# Reading a nanobody interface on TusA

The starting design is a 117-residue nanobody that sits against a largely helical face of its target, the sulfurtransferase TusA from Hyphomicrobiales. All complexes here are modeled, and all binding outcomes are predictions rather than measurements.

Target sequence: MSSHRLDLSGLKCPLPVLRTRKALKSMQPGDSIEVVCTDPLAAIDLPHLIGETGDRIEVVKRDMGGIIFLIEKLG

Starting nanobody: QWQLVESGGGLVQAGGSLRLSCTASGFSISPDLMGWYRQTAGNEREWVAFILDTGNPEYADSVKGRFTISRDNAKNTVYLQMNSLKPEDTAVYYCAAGAEAELELSWGQGTPVTVSS

Predicted complex (target, then binder):
Amino acid sequence: MSSHRLDLSGLKCPLPVLRTRKALKSMQPGDSIEVVCTDPLAAIDLPHLIGETGDRIEVVKRDMGGIIFLIEKLG
Amino acid sequence: QWQLVESGGGLVQAGGSLRLSCTASGFSISPDLMGWYRQTAGNEREWVAFILDTGNPEYADSVKGRFTISRDNAKNTVYLQMNSLKPEDTAVYYCAAGAEAELELSWGQGTPVTVSS
């Protein structure tokens, strides 16, 4: 299993969705990725995307500057 | 880079409906994502909705429950059904298309929508 990082700071909707989906395609089940976002819409868009893919997502950190997600690829 | 052709804009009374459509052509791959943005004079372009090639839609809070996005992948066409229109929905509506490999979206020329009270 591998741990990855994807920095999407400064990117606005819908680019975080596109980049995250691309990153997940290169990952294997059991791999994880930390996704760093500054667009507040990512807090809606990314959990919804991951709910549709069937992978796991959680918020690791949220503050005035952004939000960090941890996504684990399942299956 | 897609060529995007929008249609369906116009003048409508508040409470009315419009259906926008946009077809992507001129590029060898199909868009991974298509969407709609809108812009009023003196403001930045505002995201309205997008839909993935899998059919997964997302909406801005200001249009949830009133607008519906859909797509026909065989035609590379995206639609925006706009119901219960308000004067604040008045804007130029832009179609957008993107791919996972691309850094930026492709944009249409825009179709004006005017909602009168």
């Amino acid at each position: 299993m591998s741990s990855h990082r994807l920095d999407l700071s400064g990117l606005k909707c819908p680019l975080p969705v596109l980049r995250t989906r691309k990153a997940l395609k290169s990952m294997q089940p059991g791999d994880s990725i930390e996704v760093v976002c500054t667009d507040p819409l990512a807090a809606i868009d990314l959990p919804h995307l991951i709910g549709e893919t069937g992978d796991r997502i959680e918020v690791v950190k949220r503050d005035m500057g952004g939000i960090i997600f941890l996504i684990e690829k399942l299956g | 880079q897609w060529q995007l052709v929008e249609s369906g804009g116009g003048l409508v009374q508040a409470g009315g409906s419009l259906r926008l459509s946009c077809t992507a052509s001129g590029f060898s791959i199909s868009p991974d994502l298509m969407g709609w943005y809108r812009q009023t004079a003196g403001n930045e372009r505002e995201w309205v909705a997008f839909i993935l090639d899998t059919g997964n839609p997302e909406y801005a809070d200001s249009v949830k429950g009133r607008f519906t996005i859909s797509r026909d992948n065989a035609k590379n066409t995206v639609y925006l059904q706009m119901n219960s229109l308000k004067p604040e929905d008045t804007a130029v509506y832009y179609c957008a298309a993107g791919a996972e490999a691309e850094l930026e979206l492709s944009w249409g020329q825009g179709t004006p929508v005017t909602v009168s009270s």

Numbering is sequential along each chain. Binder L33, W47, F50, L52 and L105 cover a mostly nonpolar patch formed by target C13, P14, L15, V17, L18 and L41. On one side, binder D32, D53 and E100 form salt bridges with target R21. On another, binder N56 and E58 face target D45, H48 and E52. Each variant is compared with its parent, the best design so far, and every change is in the binder.

## 1. D32W/G98W

D32 in CDR1 pairs with target R21, while G98 in CDR3 grazes target L18. Which way do tryptophans here shift affinity?

Result: Downward; predicted affinity drops, and the parent stays. No reliable pose emerges, so lost charge and added bulk are both possible causes.

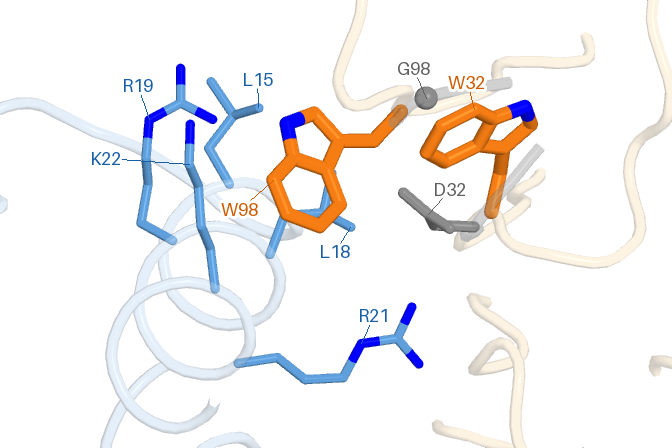
D32W/G98W laid onto the parent's pose near target L15, L18, R19, R21 and K22, with old side chains gray, new ones orange and target residues blue. Dashes in these pictures mark polar contacts in a single prediction; the text goes by what most predictions agree on, which may be fewer bonds.

## 2. D53E/E100Y

D53 in CDR2 pairs with target R21. E100 in CDR3 pairs with target R21 and K25 and rests against K22. What binding outcome should we expect?

Result: Binding is predicted to be impaired. The pose is uncertain; tyrosine removes a charge, and the longer acid at 53 may fit poorly.

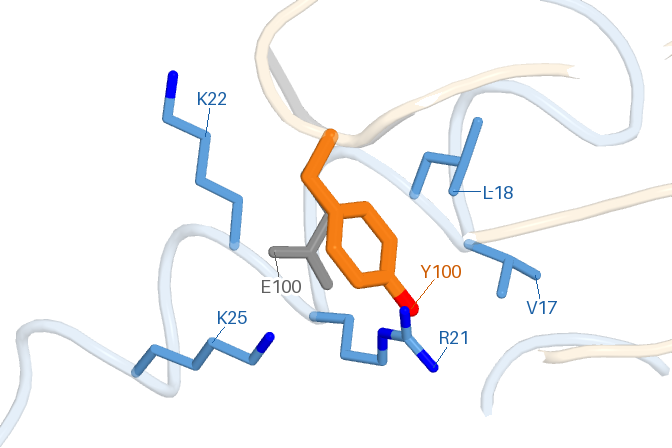
E100Y laid onto the parent's pose, with target V17, L18, R21, K22 and K25.

## 3. G98F

G98 only brushes target L18. Does phenylalanine here give a tighter hold?

Result: Seemingly not; the modeled grip loosens. No dependable pose shows why, but this position may lack room for a ring or need glycine's flexibility.

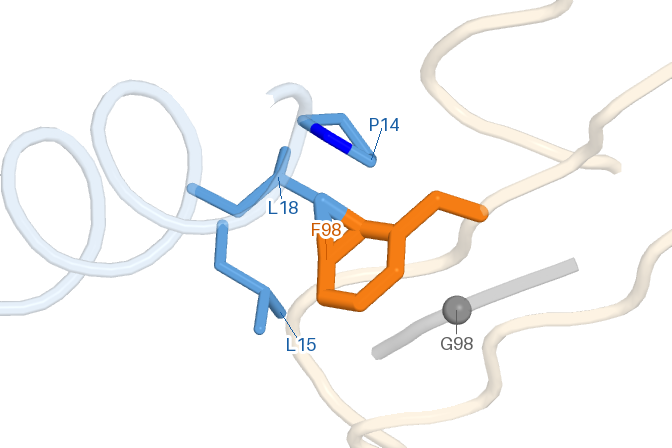
G98F beside target P14, L15 and L18.

## 4. E100N

Asparagine replaces the glutamate that reaches target R21 and K25. Is this variant a tighter or a looser binder?

Result: Looser, by prediction. Its contacts are unresolved, but a shorter, neutral side chain presumably serves this basic patch less well.

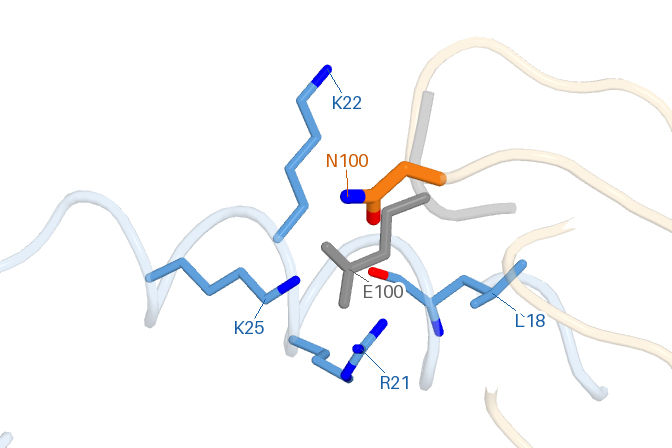
E100N beside target L18, R21, K22 and K25.

## 5. D32N/L105M

D32 pairs with target R21, and L105 in CDR3 lies against target P14 and L15. In which direction does affinity move?

Result: Downward, in the model, with no settled pose. Either neutralizing the aspartate or reshaping the nonpolar contact could be responsible.

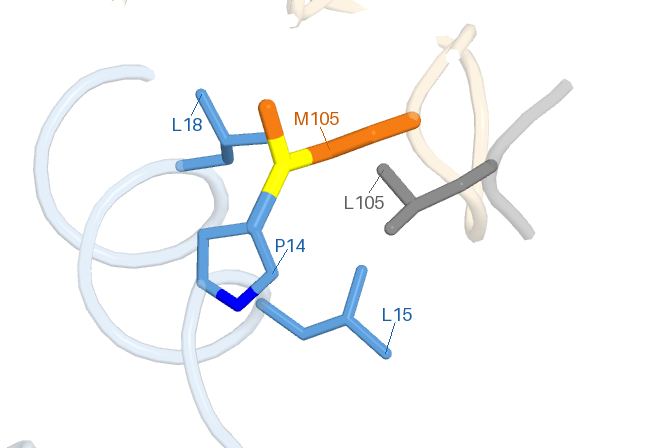
L105M beside target P14, L15 and L18.

## 6. A99V/E100Y

A99 in CDR3 scarcely reaches target L18, while E100 engages target R21, K22 and K25. How should this variant compare with the parent?

Result: Its computed binding is weaker, and its placement unclear. Losing the acid at 100 is a recurring suspect, though valine's share is unknown.

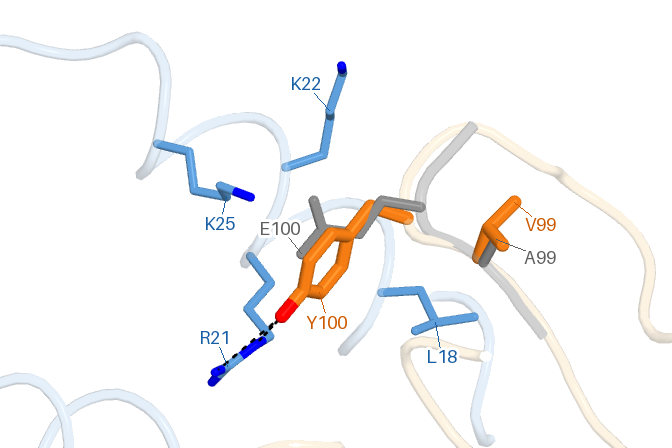
A99V/E100Y beside target L18, R21, K22 and K25.

## 7. L52W/E58R

In CDR2, L52 touches target V17, and E58 hydrogen-bonds to target H48 close to the like-charged D45. Does this variant hold on more tightly?

Result: Apparently not; its predicted hold weakens. Without a trustworthy pose, the effects of the larger ring and the reversed charge cannot be separated.

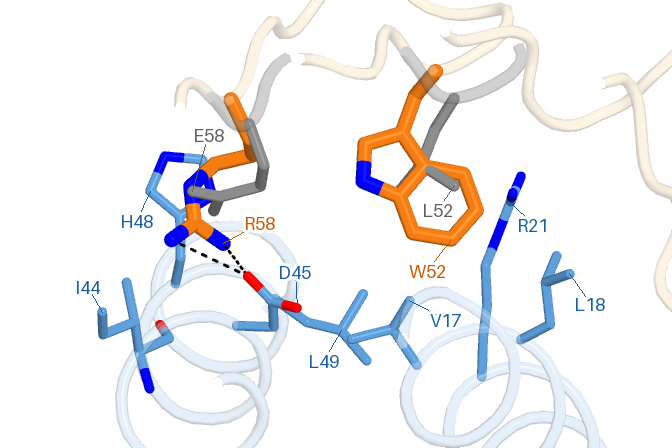
L52W/E58R with target V17, L18, R21, I44, D45, H48 and L49.

## 8. L52Y/E100Y

Tyrosines replace L52, which rests on target V17, and E100, the partner of target R21 and K25. Is binding tighter or looser?

Result: Looser, as modeled, with no clear pose. The missing charge may again matter, as may crowding at 52.

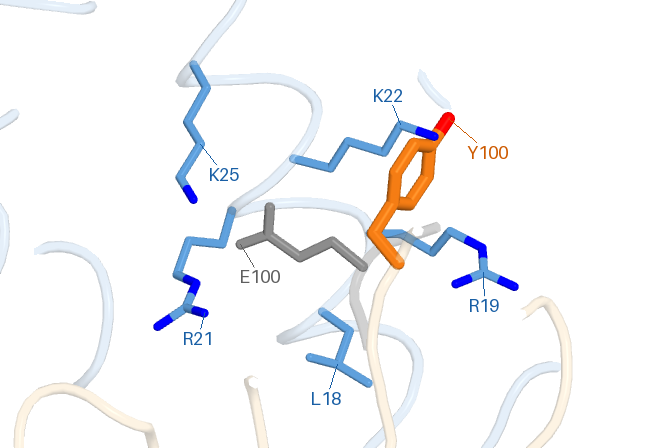
E100Y laid onto the parent's pose, with target L18, R19, R21, K22 and K25.

## 9. D53L/L103Y

D53 pairs with target R21, while L103 in CDR3 skims target L15 and R19. Which way does affinity go?

Result: Downward; affinity is expected to fall. The geometry is uncertain, but leucine cannot keep the salt bridge, and tyrosine may add its own cost.

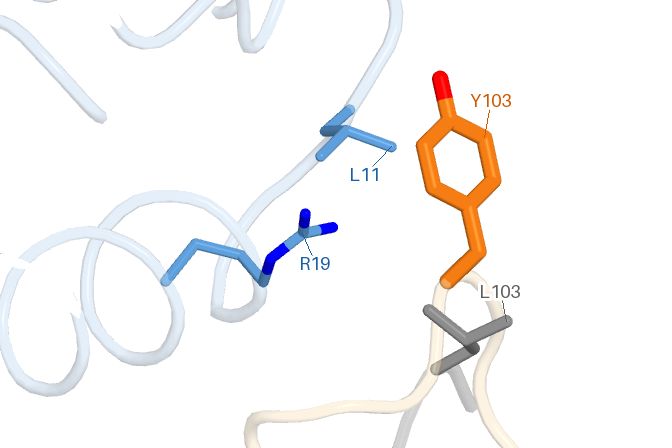
L103Y beside target L11 and R19.

## 10. N56L/E58R

N56 in CDR2 leans on target E52, and E58 contacts target H48 near the acidic D45. What is the expected effect on binding?

Result: Predicted binding improves, and this variant becomes the parent. L56 still touches target E52, while R58 lies against target H48 and forms a salt bridge with D45. Turning repulsion into attraction is a plausible reason, although leucine may contribute. Since variant 7 also contains R58, its setback now points toward W52.

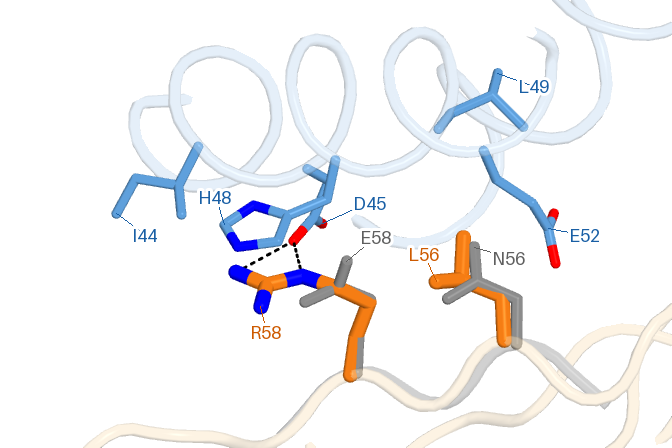
N56L/E58R with target I44, D45, H48, L49 and E52.

## 11. F50H/R58K

F50 in CDR2 covers target C13, P14, V17 and D45, and R58 pairs with that same D45. Is the grip any firmer?

Result: Seemingly not; the computed grip slackens, leaving no reliable pose. Histidine may cover the nonpolar patch poorly, or lysine may miss arginine's geometry.

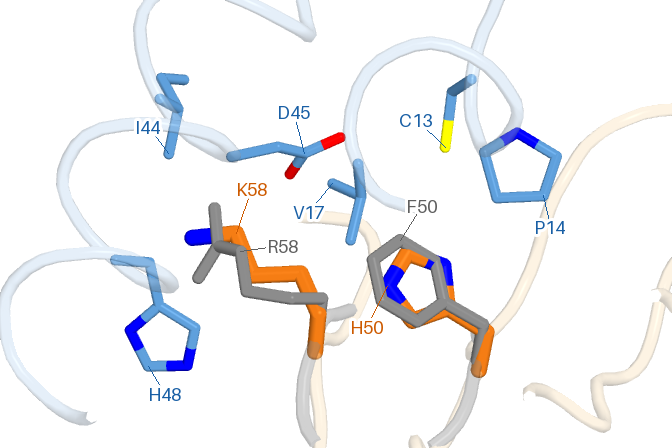
F50H/R58K with target C13, P14, V17, I44, D45 and H48.

## 12. A101E/L103D

In CDR3, A101 makes only glancing contact with target K22, as L103 does with target L15 and R19. Do acids here make a tighter or a looser binder?

Result: Tighter, by prediction, and both changes carry forward. E101 forms a salt bridge with target K22, and D103 with target R19. Binder R58 also gains contact with target I44. The acids probably help by matching nearby positive charges, though neither is tested alone.

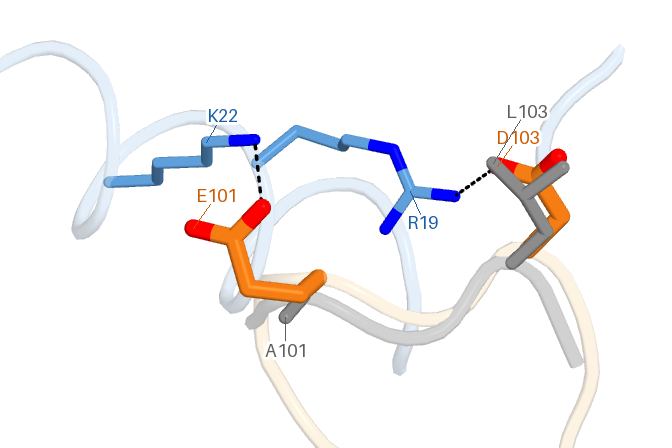
A101E/L103D beside target R19 and K22.

## 13. D32S/R58K

D32 pairs with target R21, while R58 pairs with target D45 and lies along I44 and H48. Where does affinity head?

Result: Sharply downward, in the model. No pose is dependable, but serine gives up a charge and lysine lacks arginine's flat, broad tip; either could matter.

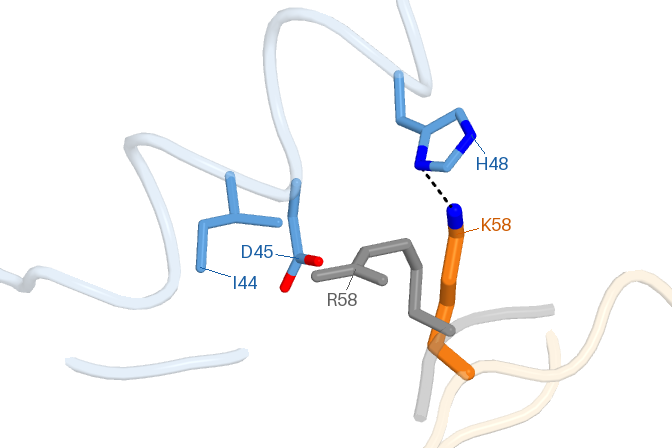
R58K beside target I44, D45 and H48.

## 14. D53S

Serine replaces D53, a partner of target R21. How should binding fare against the parent?

Result: It is predicted to be greatly impaired. Although the pose is unresolved, this lone change suggests that a small polar group cannot stand in for the carboxylate.

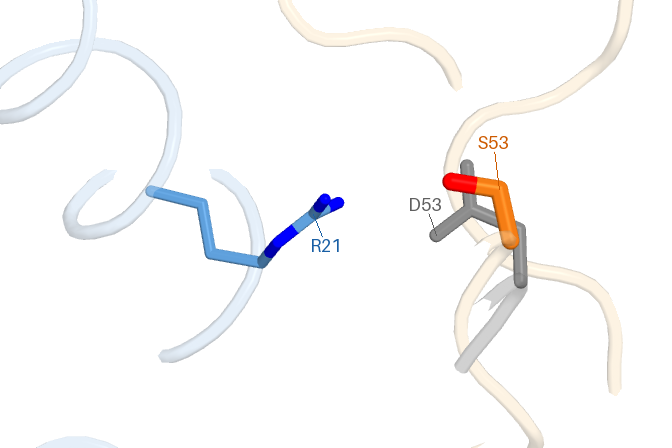
D53S beside target R21.

## 15. F50W

F50 sits over target C13, P14, V17 and D45. Does a larger ring hold the target more tightly?

Result: Seemingly yes; predicted binding is far stronger, and this becomes the parent. W50 keeps target P14, V17 and D45, trades C13 for H48, and hydrogen-bonds to D45. Nearby, binder T54 meets target E52, while binder L56 and the P57 backbone engage target H48. The indole probably suits this boundary because it offers both a nonpolar face and a hydrogen-bond donor.

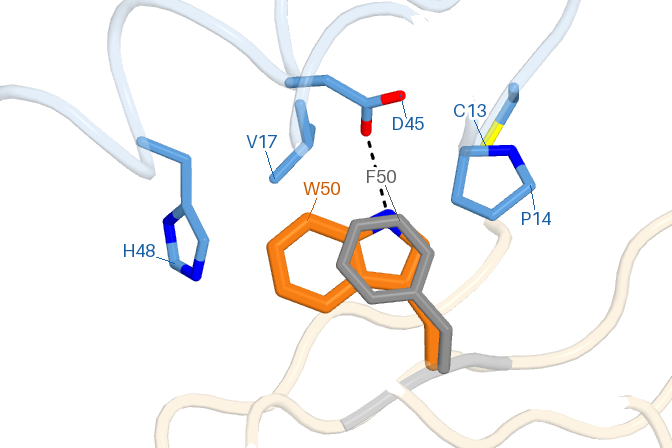
F50W with target C13, P14, V17, D45 and H48.

## 16. D53Y

Tyrosine replaces the aspartate at 53 that pairs with target R21. Is the variant tighter or looser?

Result: Far looser, as computed. Y53 finds no stable target contact, binder T54 leaves target E52, and binder E100 leaves target L18. New packing of binder D32 against target L18 and binder L52 against target R21 apparently cannot repay the lost salt bridge.

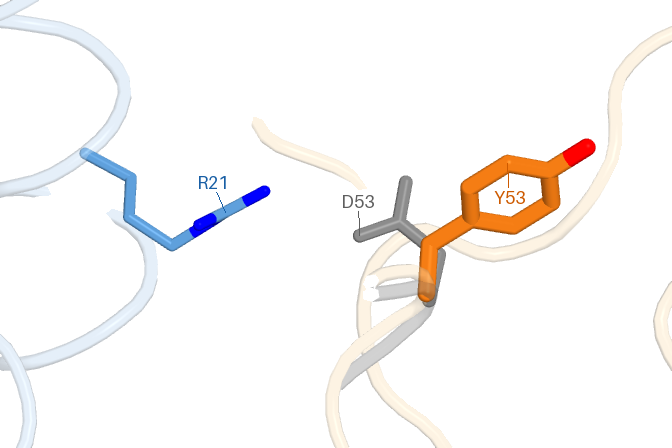
D53Y beside target R21.

## 17. L56Y

L56 rests against target H48 and E52. In which direction does tyrosine push affinity?

Result: Downward; predicted affinity falls steeply. Y56 keeps both contacts and adds a hydrogen bond to target H48. However, binder W50 and P57 lose that histidine, and binder T54 loses target E52. The bulkier ring seems to gain its bond at its neighbors' expense.

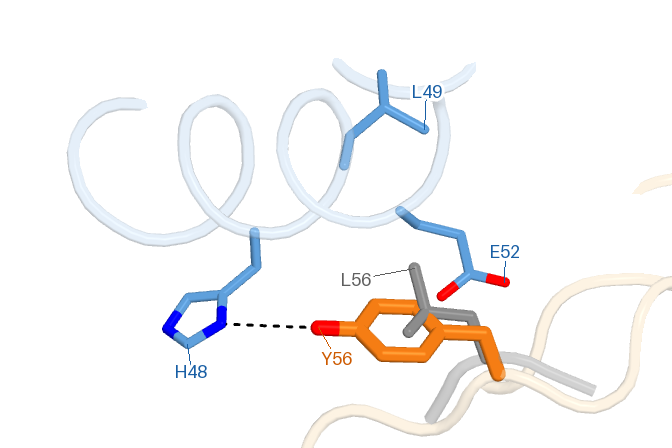
L56Y beside target H48, L49 and E52.

## 18. L56I/E100L

L56 touches target H48 and E52, while E100 lies on target L18 and K22 and pairs with R21 and K25. What outcome should we expect?

Result: Modeled binding is much impaired, and the parent stays. I56 retains only target E52, and L100 touches target L18, K22 and K25 without charge pairing. Binder L52 gains contact with target R21, but binder D32 loses its salt bridge there. W50 loses its hydrogen bond to target D45 and its contact with H48. Both changes may contribute.

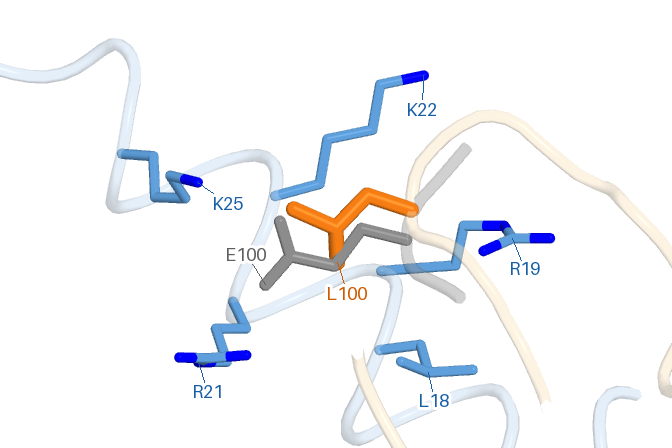
E100L beside target L18, R19, R21, K22 and K25.

## What this target favors

The best design is variant 15, which carries F50W/N56L/E58R/A101E/L103D. It is predicted to bind far better than the start, with a confidently modeled interface.

Final sequence: QWQLVESGGGLVQAGGSLRLSCTASGFSISPDLMGWYRQTAGNEREWVAWILDTGLPRYADSVKGRFTISRDNAKNTVYLQMNSLKPEDTAVYYCAAGAEEEDELSWGQGTPVTVSS

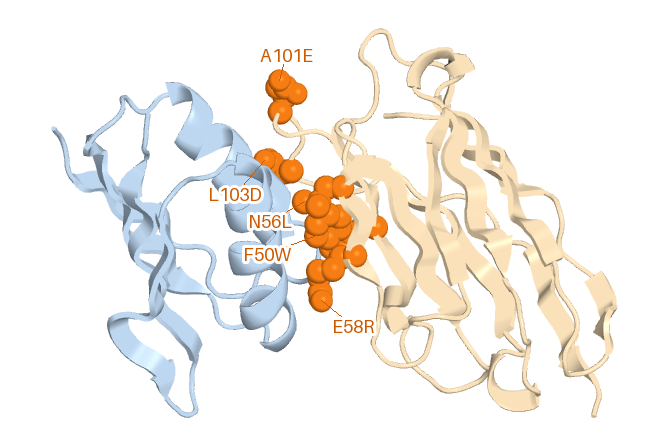
The final complex, with the target pale blue, the binder pale orange and side chains that differ from the start as orange spheres.

The predictions favor acids facing the target's basic helix: binder D32, D53 and E100 around target R21, with E100 also reaching K25, and binder D103 at target R19. Single changes support this most directly at 53 and 100. Binder E101 is less certain, since its salt bridge is absent from the final interface.

At the nonpolar center, the favored design keeps binder L33, W47, L52 and L105, with Y37 hydrogen-bonded to the backbone of target C13. Toward target D45, H48 and E52, the predictions prefer tryptophan at binder position 50, along with leucine at 56 and arginine at 58.

They argue against removing the acids around target R21 and against large rings at binder positions 56 and 98. Rings at 52 and lysine at 58 also look unfavorable, though these appear only alongside other changes.